The target was a PadR N-terminal domain-containing transcription regulator from Actinomycetes: MRRRPDTLLHIEVSILAAGVDLRREGATTFYGFSIAKEIREREGARRLTAHGTLYKALDRMERAGLLASCWEDPLVAARERRPRRRLYEVTSAGEQALAKAQAERPRSTPRPAEGLAGL

The starting binder was a nanobody: QWQLVESGGGLVQAGGSLRLSCTASGFTVSDYDMGWYRQTAGNEREWVAFIYYNGSTDYADSVKGRFTISRDNAKNTVYLQMNSLKPEDTAVYYCAAYSPFQEDLSWGQGTPVTVSS

Modelled complex:
Amino acid sequence: MRRRPDTLLHIEVSILAAGVDLRREGATTFYGFSIAKEIREREGARRLTAHGTLYKALDRMERAGLLASCWEDPLVAARERRPRRRLYEVTSAGEQALAKAQAERPRSTPRPAEGLAGL
Amino acid sequence: QWQLVESGGGLVQAGGSLRLSCTASGFTVSDYDMGWYRQTAGNEREWVAFIYYNGSTDYADSVKGRFTISRDNAKNTVYLQMNSLKPEDTAVYYCAAYSPFQEDLSWGQGTPVTVSS
Repeated sequence: MRRRPDTLLHIEVSILAAGVDLRREGATTFYGFSIAKEIREREGARRLTAHGTLYKALDRMERAGLLASCWEDPLVAARERRPRRRLYEVTSAGEQALAKAQAERPRSTPRPAEGLAGL
Repeated sequence: QWQLVESGGGLVQAGGSLRLSCTASGFTVSDYDMGWYRQTAGNEREWVAFIYYNGSTDYADSVKGRFTISRDNAKNTVYLQMNSLKPEDTAVYYCAAYSPFQEDLSWGQGTPVTVSS
């Protein structure tokens, strides 16, 4: 079993923490670029995983109820001549999972080899 | 490095069909939002169709019902099936991949399509 049912992966903790911080900064929703940028700023490195890993994590977390999502208004995307963004927000369950993860991991062995974009 | 190579363009009569292909290297098409744009001389590139990472699609109003975007993940290729072609569909067609890290599009070299009346 690769992952325990109630244990967040490092990338999932990073997404939740970044999403909460973006909310504090006034962004009630985030999308792929904005969350990637926030994670890089919070963790002080260009260690964000490849694009596919981020989107897979967002999808898993939505299915688990940690995030909610909707499509951006298509008129906004059309005016800017770009694809619609998938907009996410951290749910109450996501906040609770983040708080639990932070409380359960007081000692850290920050060797996130899986988090490197080196593929 | 990322590369996008379009093919399948050519000359076709109005009412005809063409299928464009875009083969990607350096990344997996199903992990990104992929699309097609087109450009006529003296104009900006115009969005045509998009297939999102989760498989959802969007089309410009001018092509809805006539064009279909799809992908074949085994071939790492995105397609644009163009039916009921009109002279106003004449353009150079570009494949594009959206990178959220740069919030910008990566482009292929384009494939010309001419629809004669």

The site spanned target helices bearing F33, H51 and Y55, the strand residue W71, and a loop around P83 and R84. The binder's CDR1 and CDR3 faced the helices, while CDR2 reached the strand and loop. Numbering is sequential along each chain, without an antibody scheme. All structures and binding outcomes were computed predictions, not measurements.

## Step 1: Y32F

Y32F removed the hydroxyl from a CDR1 ring resting against target H51. The binder was predicted to bind about as before, and the start remained the working design. Phenylalanine kept the contact, suggesting that the hydroxyl added little.

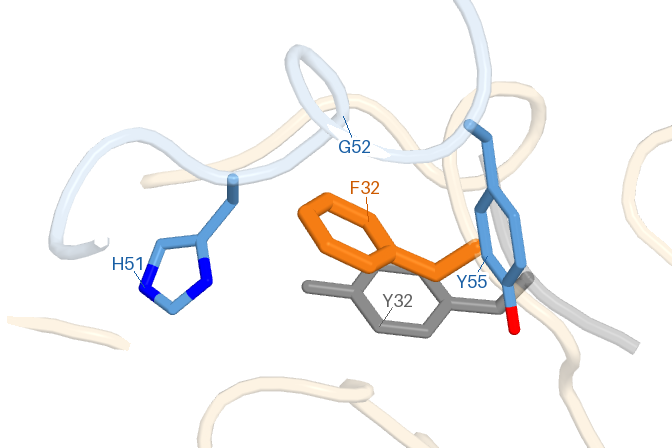
Y32F beside target H51, G52 and Y55, with the old side chain gray, the new one orange and target residues blue. Here and below, any dashes link polar atoms that lie close in one sampled model; the text goes by what most predictions agree on, which may be fewer bonds.

## Step 2: D31M and F50L

Binder D31 had touched target G52, and F50 had met target P83. Swapping in methionine and leucine left a weaker predicted binder. It could not be placed reliably, so contacts offered no explanation.

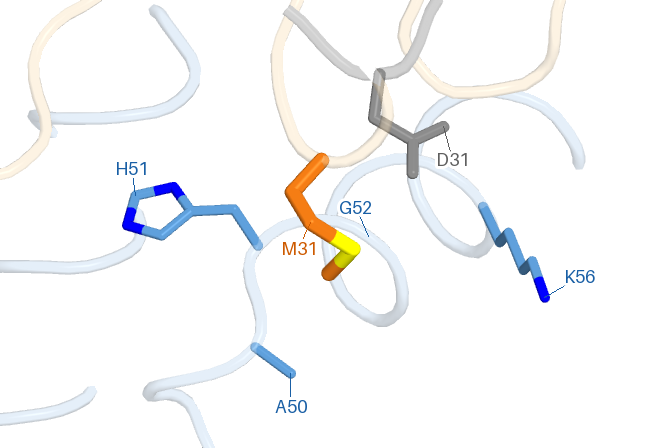
D31M near target H51, G52 and K56.

## Step 3: Y52E and F101V

Binder Y52 had touched target W71 and hydrogen-bonded to the R84 backbone, while F101 lay among target A36, L48 and H51. Predicted affinity went down. No dependable pose emerged, though losing either ring may have cost packing.

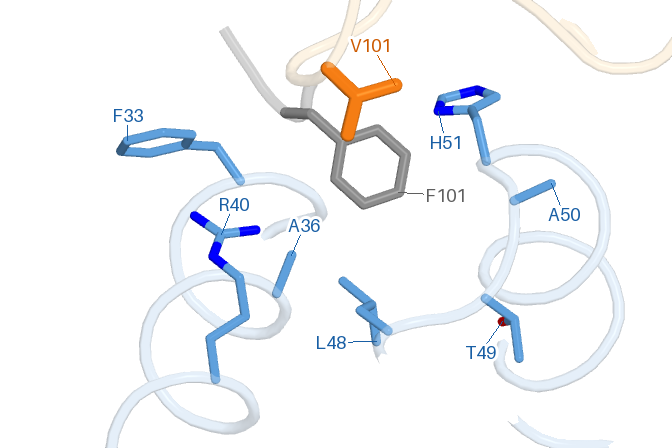
F101V overlaid on the earlier pose, near target A36, L48 and H51.

## Step 4: N54G and S99D

Neither N54 in CDR2 nor S99 in CDR3 had held a steady contact. With glycine and aspartate there, the binder was predicted to bind far more readily and became the working design. D99 touched and hydrogen-bonded to target H51, while G54 made no lasting contact. The new bond or an easier CDR2 turn could have helped, but neither change was tested alone.

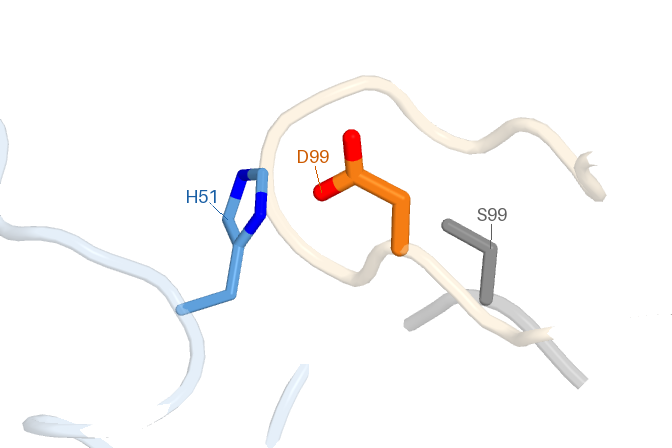
S99D beside target H51.

## Step 5: F101R

Binder F101 had contacted target A36, L48, T49, H51 and L54, its backbone bonding to target R40. Arginine made a stronger predicted binder and was carried forward. R101 lay along target L48, T49 and A50. Binder P100 took up a backbone bond to R40, and Y98 reached target F33 and Y55, so the gain may have come from CDR3 resettling.

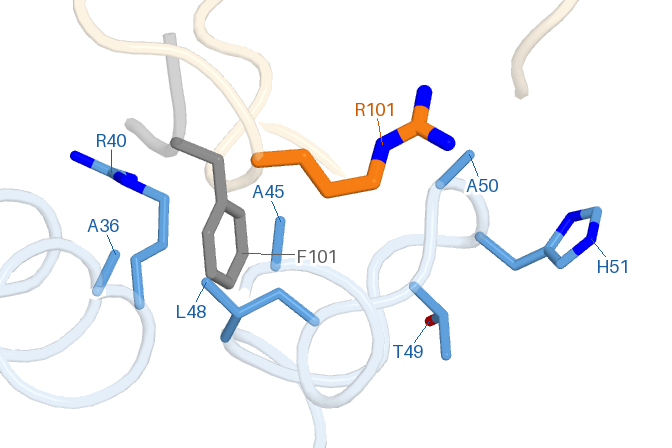
F101R near target R40, L48, T49 and A50.

## Step 6: E103D

E103D shortened a CDR3 side chain that had only grazed target F33 and R40. Predicted affinity stayed about the same, and the change was not kept. D103 formed a salt bridge with target R40, but either acid apparently served.

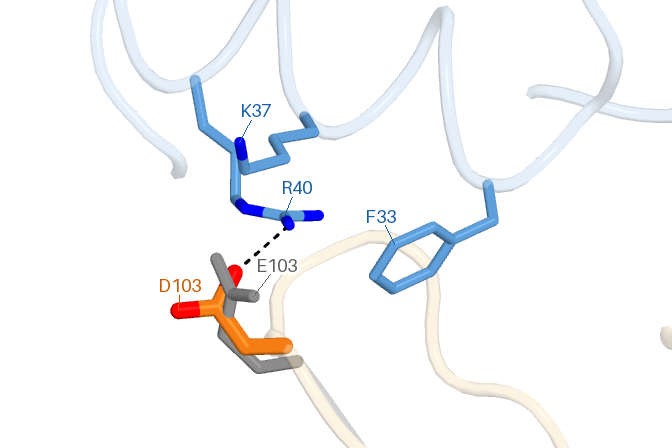
E103D beside target F33, K37 and R40.

## Step 7: D31E, Y52N and Y98L

Binder D31 had paired with target K56, Y52 had engaged target W71 and R84, and Y98 had met target F33 and Y55. With all three changed, the binder was expected to bind far less readily. Its placement was uncertain; the loss of two aromatic rings was a plausible cause.

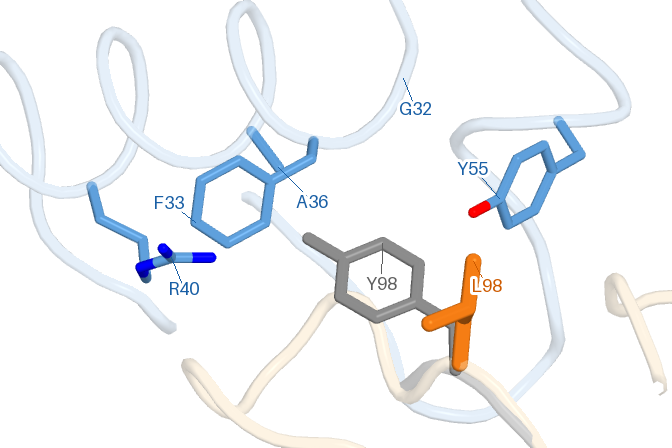
Y98L overlaid on the earlier pose, near target F33 and Y55.

## Step 8: Q102T

Q102 in CDR3 had only brushed target R40. Swapping in threonine left a far weaker predicted binder. T102 held no steady contact, binder R101 lost target T49, and E103 settled against target F33 and R40. These shifts hardly explained so large a loss, although branching near the backbone may have strained the loop.

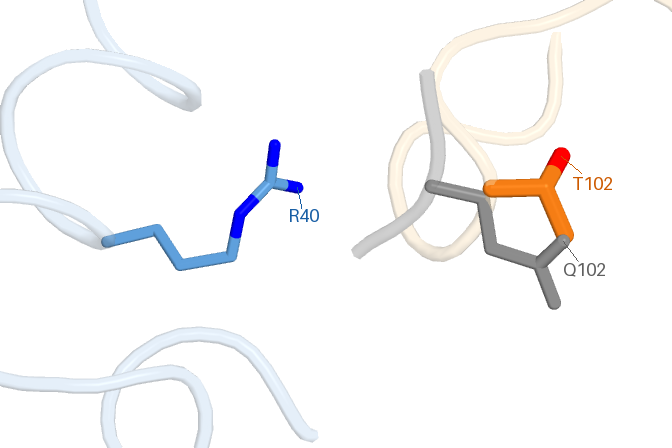
Q102T beside target R40.

## Step 9: D58L, P100N and R101S

Binder D58 had formed a salt bridge and hydrogen bond with target R84. P100 had met target R40 and L54, and R101 had followed target L48 to A50. Predicted affinity fell steeply. No reliable pose was found, but leucine could not form the salt bridge, and the CDR3 changes probably reduced packing.

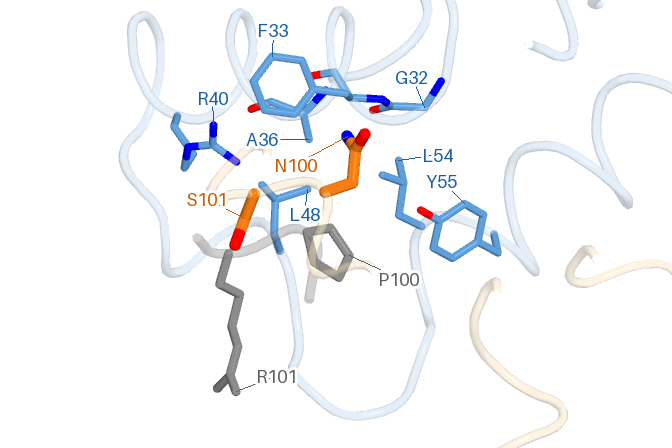
P100N and R101S overlaid on the earlier pose, near target R40, L48 and L54.

## Step 10: Y53R

Y53R replaced a CDR2 ring lying against target Y55, K56 and D59. The binder was predicted to bind less readily. R53 still touched target Y55, and added a salt bridge to D59 and a hydrogen bond to Y88. However, binder D33 lost target Y55 and R101 lost target L48, so lost packing may have outweighed the polar gains.

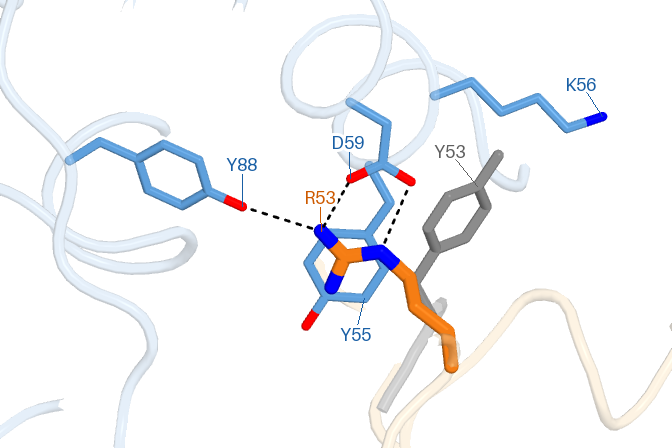
Y53R among target Y55, K56, D59 and Y88.

## Step 11: Y52R and Y98W

Binder Y52 had bridged target W71 and the R84 backbone, and Y98 had adjoined target F33 and Y55. Arginine and tryptophan left a much weaker predicted binder. Its pose was unresolved, so repulsion from the target's arginine-rich loop and crowding by tryptophan remained conjectures.

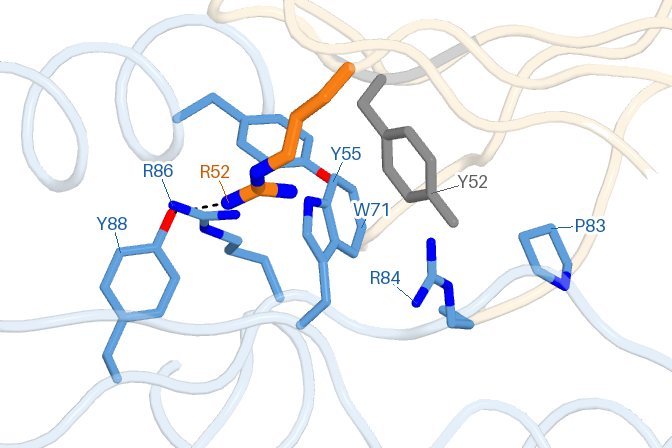
Y52R near target W71, R84 and R86.

## Step 12: P100V, R101F and E103D

Binder P100 had met target R40 and L54, R101 had lined target L48 to A50, and E103 had skimmed target F33 and R40. Predicted affinity went up, and this variant became the working design.

V100 nestled among target G32, H51, L54 and Y55, its backbone bonding to H51. F101 contacted target A36 and L48 through H51, its backbone bonding to R40. D103 hydrogen-bonded to target Y31 and touched F33. Fuller packing probably helped, though no single change could be credited. Since arginine had earlier outranked phenylalanine, the preference at 101 may depend on its neighbours.

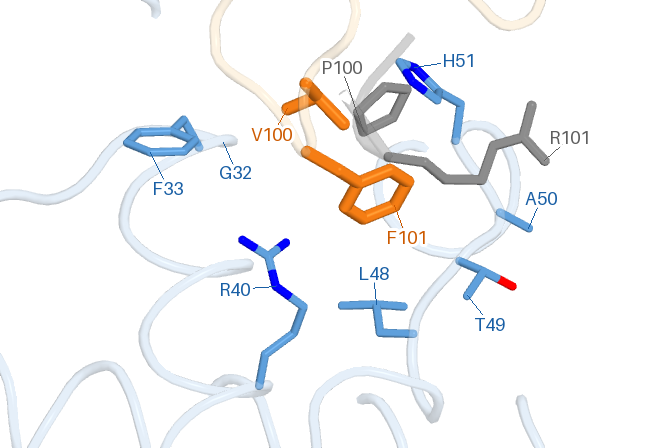
R101F and P100V near target G32, L48 and H51, with the old binder overlaid on the new pose.

## Step 13: D103L

D103L removed the carboxylate bonded to target Y31 beside F33. The binder was predicted to bind far less readily. Leucine touched target F33, K37 and R40, while binder V100 lost target G32 and Y55. A nonpolar side chain probably suited this basic patch poorly.

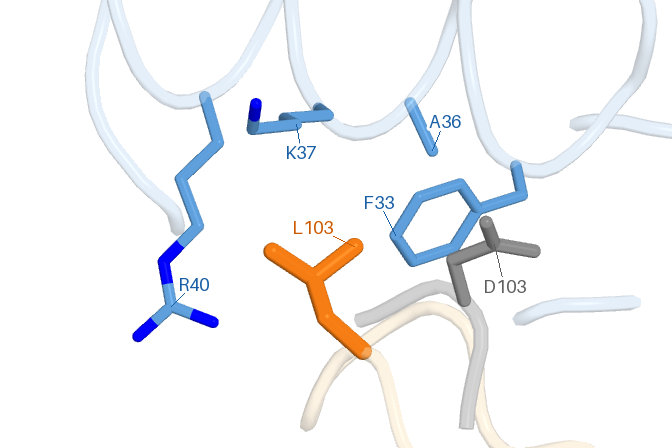
D103L near target F33, K37 and R40, with the old binder overlaid on the new pose.

## Step 14: Y53F and V100T

Binder Y53 had rested on target Y55 and K56, and V100 among target G32, H51, L54 and Y55. Phenylalanine and threonine left a weaker predicted binder. F53 kept its partners, whereas T100 lost target G32 and L54. This suggested, without isolating it, a cost to placing a hydroxyl in that pocket.

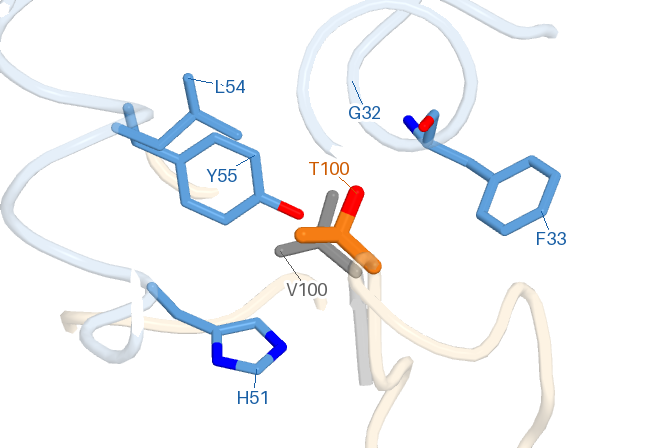
V100T among target G32, H51, L54 and Y55.

## Step 15: D103Y

D103Y put a large ring where aspartate had met target Y31 and F33. Predicted affinity dropped sharply. Like leucine, tyrosine lay against target F33, K37 and R40, and binder V100 again lost target G32 and Y55. Lost charge and added bulk may both have unsettled CDR3.

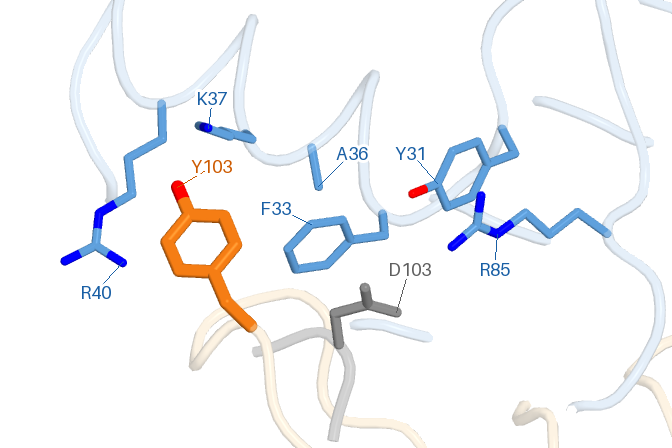
D103Y near target Y31, F33, K37 and R40.

## Step 16: Y32N, Y53D and D103G

Binder Y32 had touched target H51, Y53 had covered target Y55 and K56, and D103 had engaged target Y31 and F33. With smaller residues at all three, the binder was expected to bind far less readily. No trustworthy pose resulted, leaving the roles of the lost rings and acid unseparated.

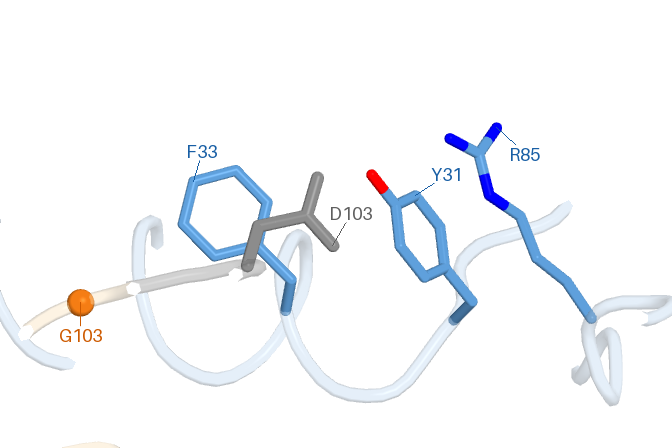
D103G overlaid on the earlier pose, near target Y31, F33 and R85.

## Step 17: Y53Q, S56L and D58E

In CDR2, Y53 had met target Y55 and K56, S56 had touched target W71, and D58 had held target R84. The three swaps left a far weaker predicted binder. Q53 lost target K56, while L56 stayed on W71. E58 kept the salt bridge but lost the hydrogen bond to the R84 backbone, hinting that length mattered alongside charge.

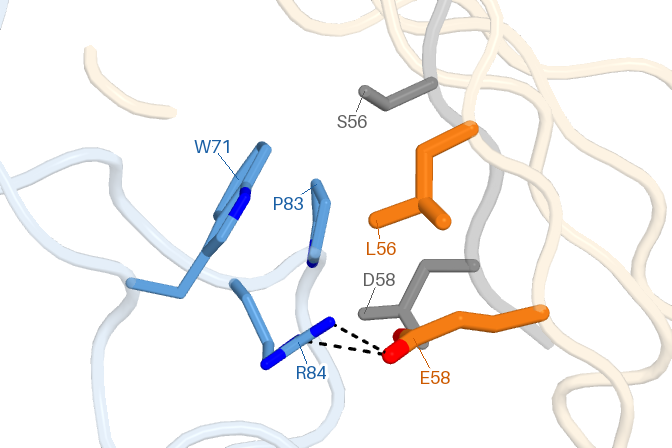
D58E and S56L beside target W71, P83 and R84.

## Step 18: Y98F and F101V

Binder Y98 had lightly touched target Y31, F33, H51 and Y55, while F101 spanned target A36 and L48 through H51. Predicted affinity fell greatly. F98 only grazed target H51, and V101 retained just L48 and its backbone bond to R40. Valine was probably too short, though the lost hydroxyl may also have mattered.

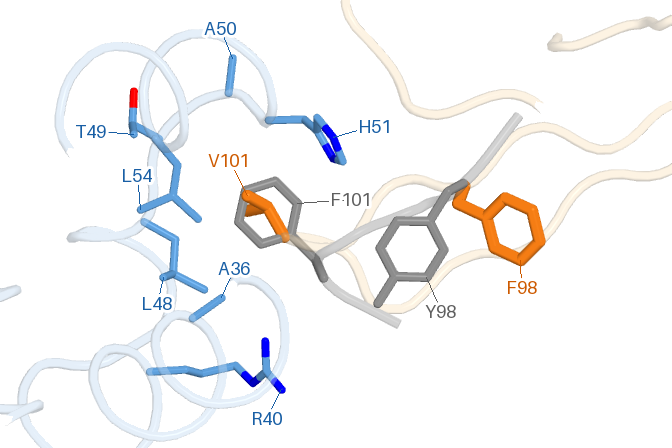
F101V and Y98F near target R40, L48 and H51.

## The resulting design and the target's preferences

The best design came from step 12: QWQLVESGGGLVQAGGSLRLSCTASGFTVSDYDMGWYRQTAGNEREWVAFIYYGGSTDYADSVKGRFTISRDNAKNTVYLQMNSLKPEDTAVYYCAAYDVFQDDLSWGQGTPVTVSS

It carried N54G, S99D, P100V and E103D, with F101 restored, and was predicted to bind far better than the start.

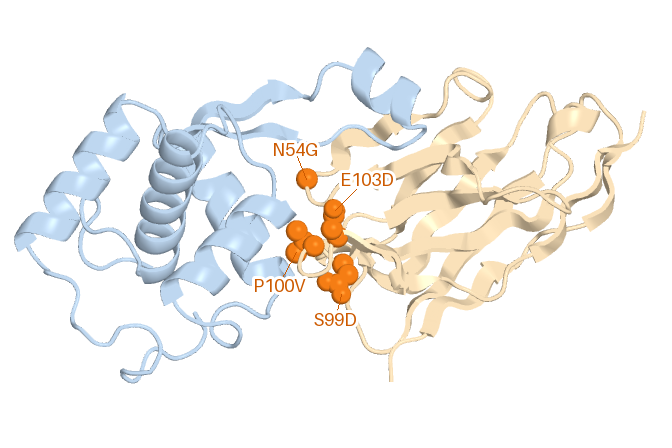
The final complex, with the target pale blue, the binder pale orange and side chains that differ from the start as orange spheres.

Against the target's helices, the predictions favored a closely fitted CDR3: compact, nonpolar V100, a long side chain at 101 (phenylalanine beside V100, arginine beside P100), glutamine over threonine at 102, and an acid at 103. G54 and D99 were favored as a pair.

Elsewhere, they favored keeping rings at binder positions 32, 50, 52 and 53, against target H51, P83, W71 and Y55 respectively, and D58 against target R84. Much of that evidence came from combined changes. The predictions argued against bulky uncharged residues at 103, arginine at 53 and, less directly, short side chains at 101. A new salt bridge alone did not ensure better predicted binding.